Designing an antibody against UPF0235 protein A2511_10715

The target is the bacterial UPF0235 protein A2511_10715, with this sequence: MDCLHLEKDGSITILIYVQPRSSKTAIQGFHAGALKLCTTAPPVDGKANTAITQFIAKFFGIPKSGVTLKKGDQSRHKSFSLKGLTLDQAQAALAEI

The starting antibody Fv, numbered sequentially along each chain, is: VH: QVQLVQSGAEVKKPGSSVKVSCKASGGDFDTFQISWVRQAPGQGLEWMGWIFLLANKTNYAQKFQGRVIITADESSNTAYMELNSLKSEDTAVYYCAKKSRLRAPRGGGFVRVGLDIWGQGTMVTVSS VL: DIVLTQTPLSLPVSLGDQASISCRSSQSLLSSNGNTNFHWYLQKPGQSPKLLIYKVSNRFSGVPDRFSGSGSGTDFTLKISRVEAEDLGVYFCSQSTRDPIITFGAGTKLELK

All structures and binding effects here are computed predictions, not measurements, and may be mistaken.

What does heavy L54M + heavy G109P + light N33Y do? The variant ranks higher and becomes the working design. Heavy M54 keeps the leucine's contacts with target F55, K58 and F59 and adds a backbone hydrogen bond to I27. Heavy P109 rests against target L85, and light Y33 covers target Q91, A92 and A95. Broader contact may outweigh a lost hydrogen bond from heavy G108 to target Q89, though the credit cannot be divided here.

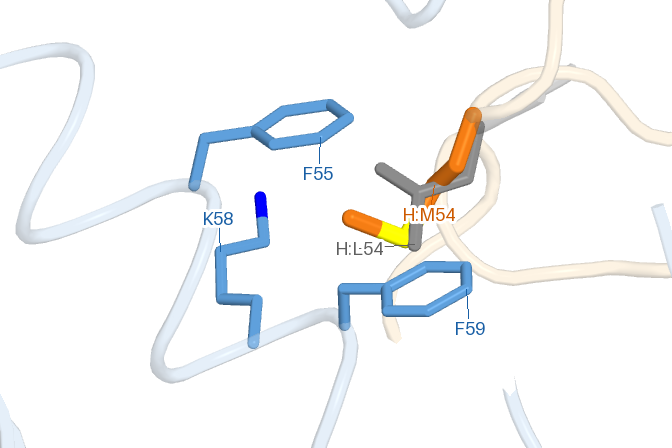
Heavy L54M beside target F55, K58 and F59, with the old side chain gray, the new one orange and target residues blue. Each close-up shows one of several predicted models, with close polar atoms joined by dashes; some don't hold up in repeat predictions, and the text doesn't count them.

How does heavy D28W + D30Q + L53D fare? It ranks far lower. The variant gives up the aspartates that formed salt bridges with target K58, but its binding position is too uncertain to describe new contacts.

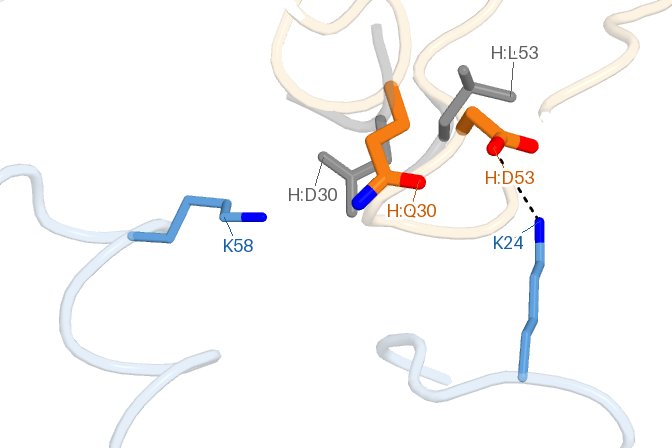
Heavy L53D and D30Q with target K24 and K58.

What about heavy A55M + heavy R112N + light Y33L? Predicted binding is much weaker. Heavy M55 reaches target I27, but heavy N112 offers target E96 a hydrogen bond in place of a salt bridge, and light L33 misses target Q91. Heavy K57 also leaves target I97. No one substitution can be blamed.

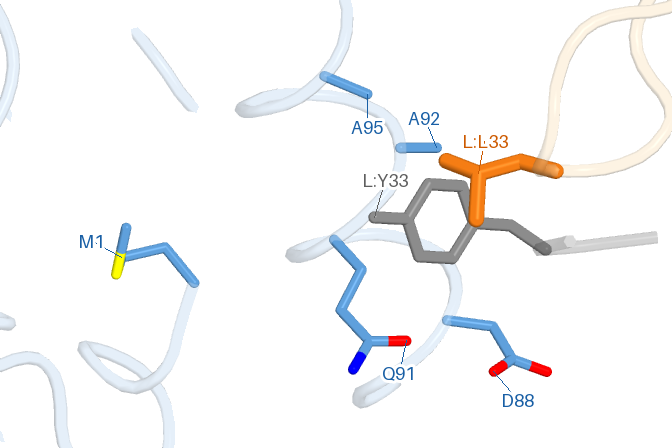
Light Y33L near target Q91, A92 and A95.

Does heavy D28L + A55G + R101S help or hurt? It is expected to hurt. Heavy L28 touches target K58 without pairing with its charge, heavy G55 only grazes target I97, and heavy S101 loses the arginine's hydrogen bond to the target K58 backbone. Any of these losses could contribute.

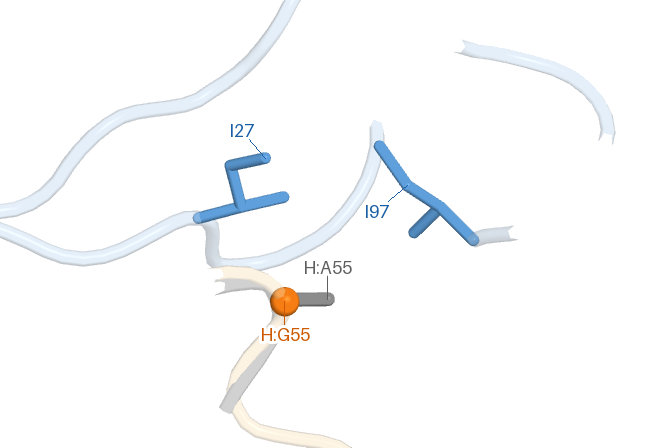
Heavy A55G near target I27 and I97.

What happens with light D99N? It is predicted to boost binding and is kept. The aspartate had no stable contact, whereas the asparagine touches target E96 and hydrogen-bonds to the backbone of A95 and I97. An amide can donate hydrogen bonds, and it probably suits this acidic end of the target better than a negative charge does.

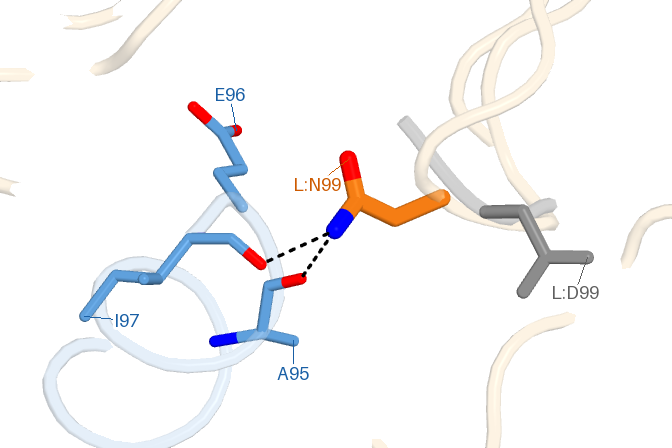
Light D99N with target A95, E96 and I97.

Can lysine stand in for arginine in heavy R101K? The variant ranks lower. Arginine hydrogen-bonds to the backbone of target K58 and F59, while lysine holds only F59, and heavy R103 loses its bond to target G61. The charge is unchanged, so arginine's branched, donor-rich tip seems to matter.

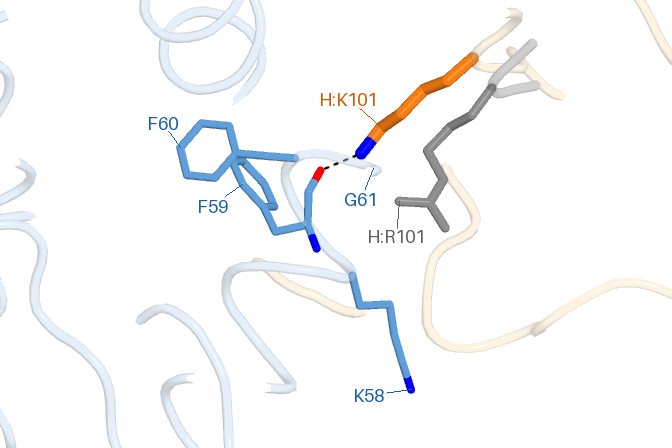
Heavy R101K beside target K58, F59, F60 and G61.

What does the longer amide of heavy N56Q bring? It is predicted to be harmless, with no clear gain, so asparagine stays. A hydrogen bond to target Q28 gives way to contact with K24 and A26, apparently an even trade.

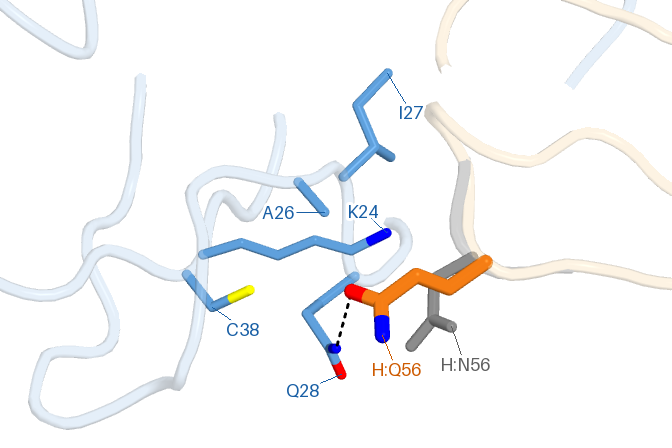
Heavy N56Q near target K24, A26 and Q28.

How does heavy R112W turn out? This variant is predicted to bind more tightly and takes over as the working design. The salt bridge to target E96 disappears, but tryptophan still lies against that residue. Heavy F52 gains contact with target E96, and heavy F110 with target F60. A broad ring and closer neighbors plausibly repay the lost charge pair.

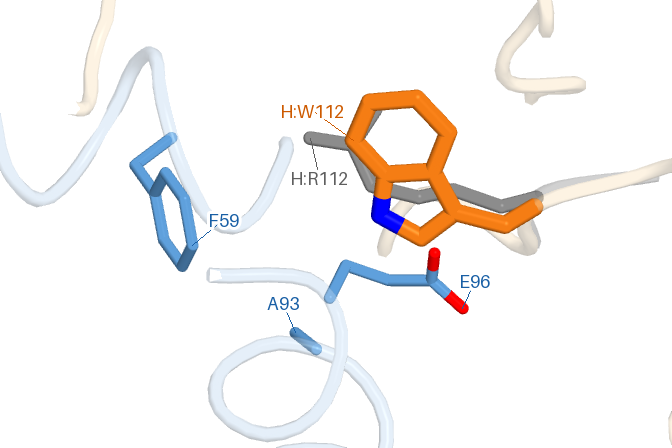
Heavy R112W with target F59, A93 and E96.

What follows from heavy F110L? It is predicted to diminish binding. Phenylalanine lies against target F60 and G61, with a backbone-to-backbone hydrogen bond to F60. Leucine keeps only the G61 contact, suggesting that the flat ring helps seat this loop.

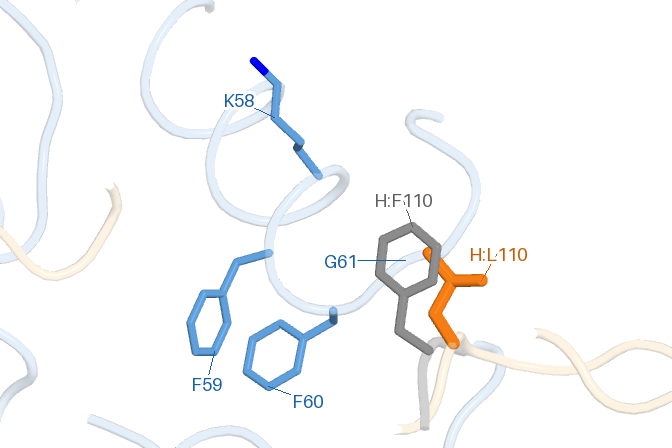
Heavy F110L beside target F59, F60 and G61.

Does one methyl group matter in heavy T31S? The substitution is predicted to be harmful. Threonine touches target K58, while serine makes no lasting contact in this variant. The methyl probably makes a snugger fit against the lysine.

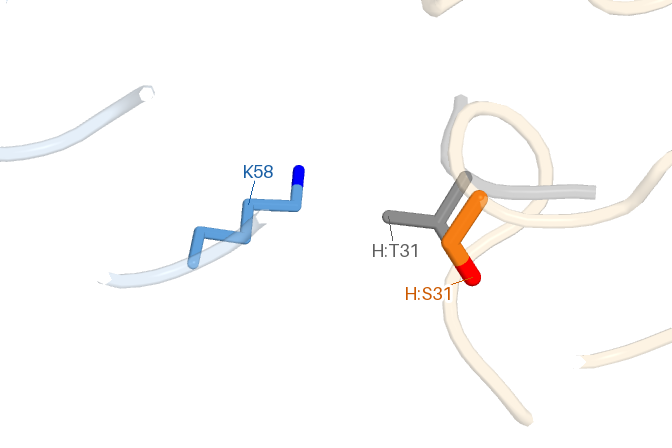
Heavy T31S next to target K58.

What comes of heavy A55R? It ranks higher and is carried forward. Alanine touched target I27; arginine spans I27 and I97 and hydrogen-bonds to the I97 backbone. Its carbon chain can cover the isoleucines, and its positive tip may suit the end of the target chain. Heavy L53 and W112 also gain hydrogen bonds, to target K24 and A93 respectively.

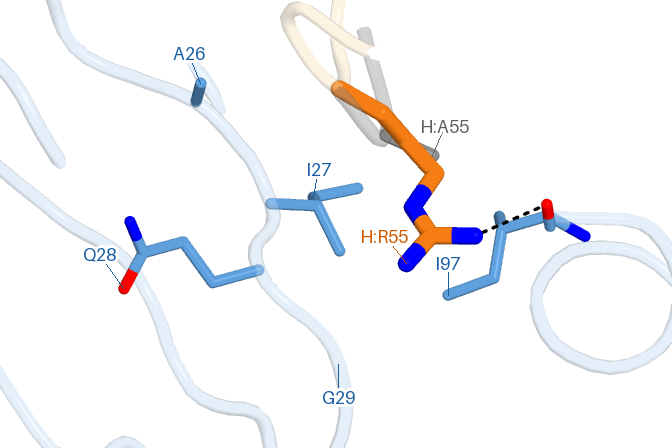
Heavy A55R with target I27, Q28 and I97.

How does heavy F52Y + heavy W112V + light N37R compare? It is expected to hurt badly. Light R37 gains a salt bridge to target E96, but heavy V112 loses target A93 and heavy Y52 loses target I97. Heavy R55 also gives up its hydrogen bond there. The new charge pair appears too little to compensate.

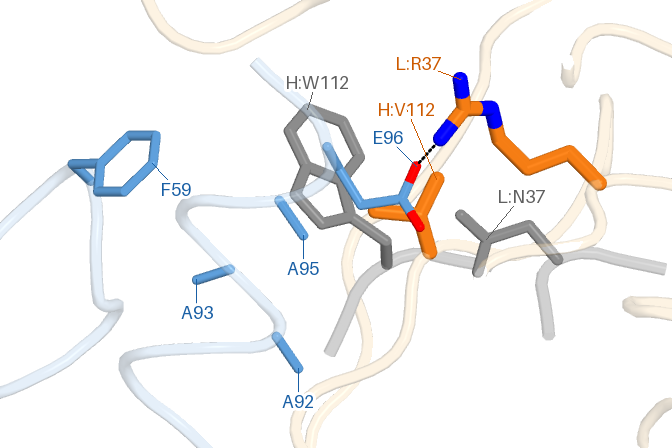
Heavy W112V and light N37R near target A93 and E96.

And heavy T31S + P109G + F110I? The variant ranks far lower. Heavy S31 does touch target K58 this time, but heavy G109 loses target L85, and heavy I110 only brushes target F60 and G61, without the backbone hydrogen bond. A loosened CDR-H3 loop is a likely contributor.

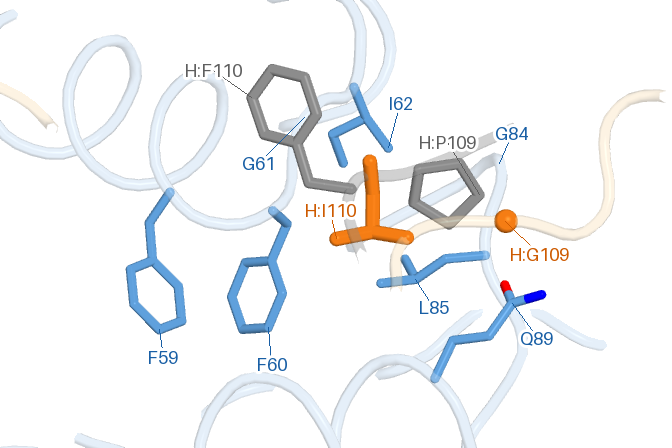
Heavy F110I and P109G near target F60, G61, L85 and Q89.

What does a negative charge do in heavy N56E? The ranking stays about level, and the working design is unchanged. Asparagine now touches target K24, whereas glutamate hydrogen-bonds to Q28 and, backbone to backbone, to I27. The contacts leave it unclear why these bonds bring no gain.

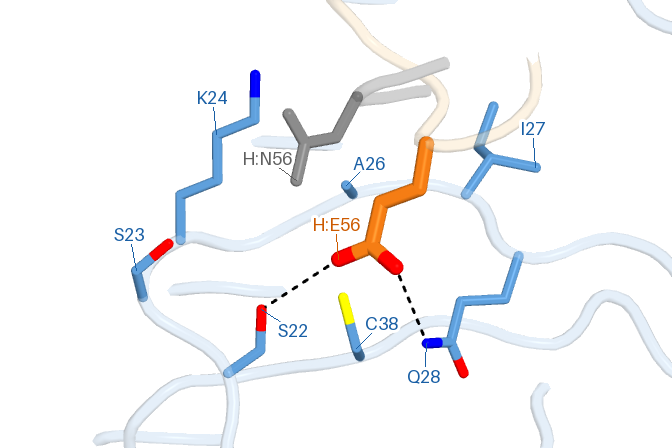
Heavy N56E near target K24, I27 and Q28.

Where does heavy F52I + heavy F110N + light S96T land? It is predicted to bind much more weakly. Heavy I52 loses target I97, and heavy N110 leaves target F60 and G61. Light position 96 has no stable contact before or after. Removing the aromatic rings is the likelier cause, and heavy R101, R103 and P109 lose contacts too.

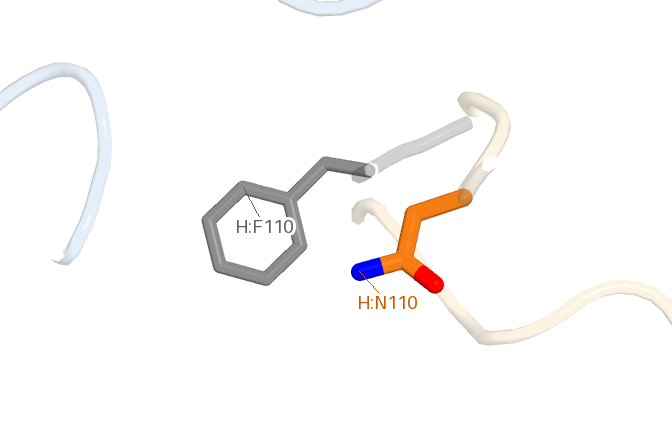
Heavy F110N, with the old binder laid onto the new pose and no target residue close enough to draw.

What do the larger side chains of heavy L53Y + G108K + F110W do? Together they are predicted to be very harmful. Heavy Y53 adds contact with target K24, but heavy E74 loses its salt bridge to that lysine. Heavy K108 hardly reaches the target, and heavy W110 keeps target G61 while losing F60. Extra bulk may shift the loops.

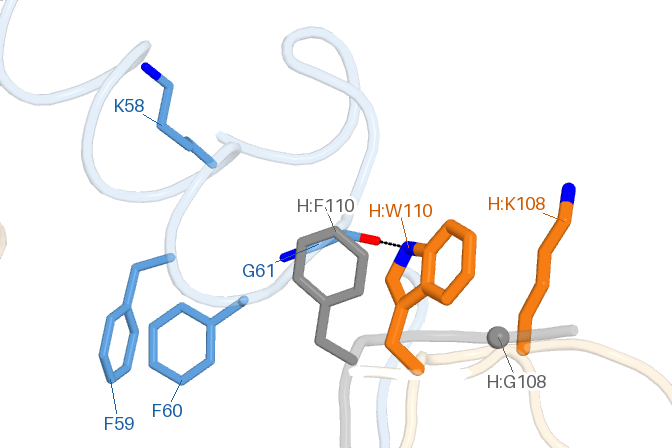
Heavy F110W and G108K near target F59, F60 and G61.

What about heavy P109G alone? This reversal ranks lower. Proline sits against target L85 and Q89, whereas glycine merely skims F60 and G61. The ring likely supplies both nonpolar surface and a stiffer loop.

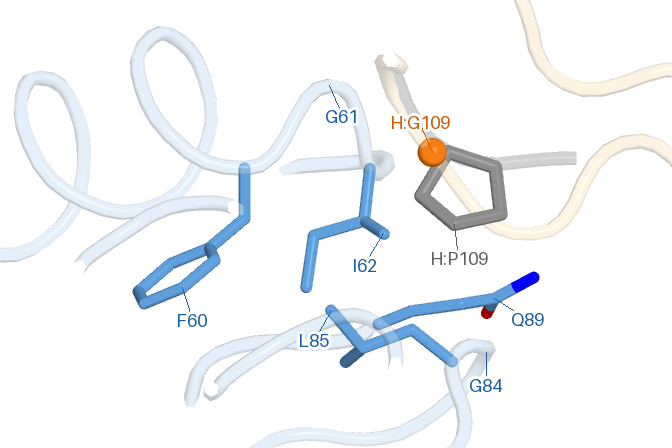
Heavy P109G with target F60, G61, L85 and Q89.

What does heavy F52Y do by itself? Predicted binding is weaker. Tyrosine still touches target I97, though heavy W112 loses its close fit against target A93. The hydroxyl may be awkward in these nonpolar surroundings, but the contacts do not settle the cause.

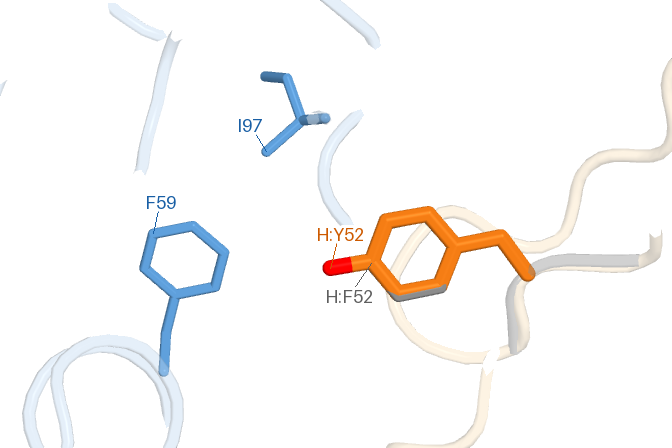
Heavy F52Y beside target F59 and I97.

The best design overall is the working design reached with heavy A55R, and it ranks far higher than the start. It carries heavy L54M + A55R + G109P + R112W and light N33Y + D99N, and its sequence is: VH: QVQLVQSGAEVKKPGSSVKVSCKASGGDFDTFQISWVRQAPGQGLEWMGWIFLMRNKTNYAQKFQGRVIITADESSNTAYMELNSLKSEDTAVYYCAKKSRLRAPRGGPFVWVGLDIWGQGTMVTVSS VL: DIVLTQTPLSLPVSLGDQASISCRSSQSLLSSYGNTNFHWYLQKPGQSPKLLIYKVSNRFSGVPDRFSGSGSGTDFTLKISRVEAEDLGVYFCSQSTRNPIITFGAGTKLELK

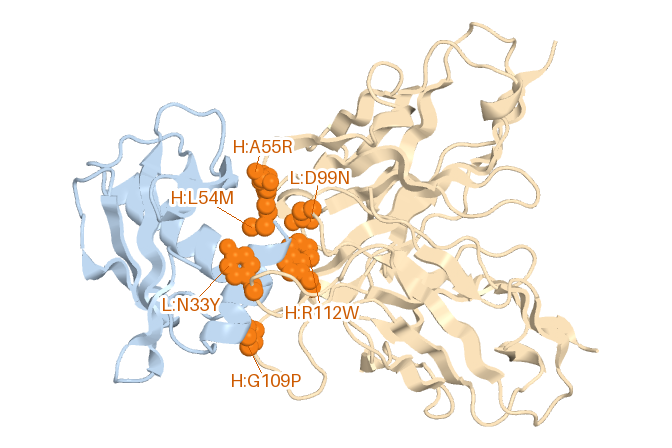
The final complex, with the target pale blue, the binder pale orange and side chains that differ from the start as orange spheres.

What does this target want from a binder? Around target K58 to G61, the predictions favor phenylalanine at heavy 110, threonine at heavy 31 and arginine at heavy 101 to reach the backbone. They favor proline at heavy 109 against target L85 and Q89. At the target's end, from A93 to I97, they favor tryptophan at heavy 112, phenylalanine at heavy 52 and arginine at heavy 55. Neutral asparagine is preferred to aspartate at light 99, although its early contacts do not persist in the final model.

Other modelled supports were never changed alone: heavy M54 against target F55 and F59, light Y33 against target A95, and heavy R103 at target G61. The same holds for the salt bridges from heavy D28 to target K58, heavy E74 to target K24, and heavy K99 and light K55 to target E96. Heavy 56 tolerates asparagine, glutamine or glutamate.

The predictions argue against stripping the rings from heavy 109 and 110, and against seemingly mild swaps to serine at heavy 31, tyrosine at heavy 52 or lysine at heavy 101. They tend to favor close-fitting side chains and hydrogen bonds to the target backbone over charge alone.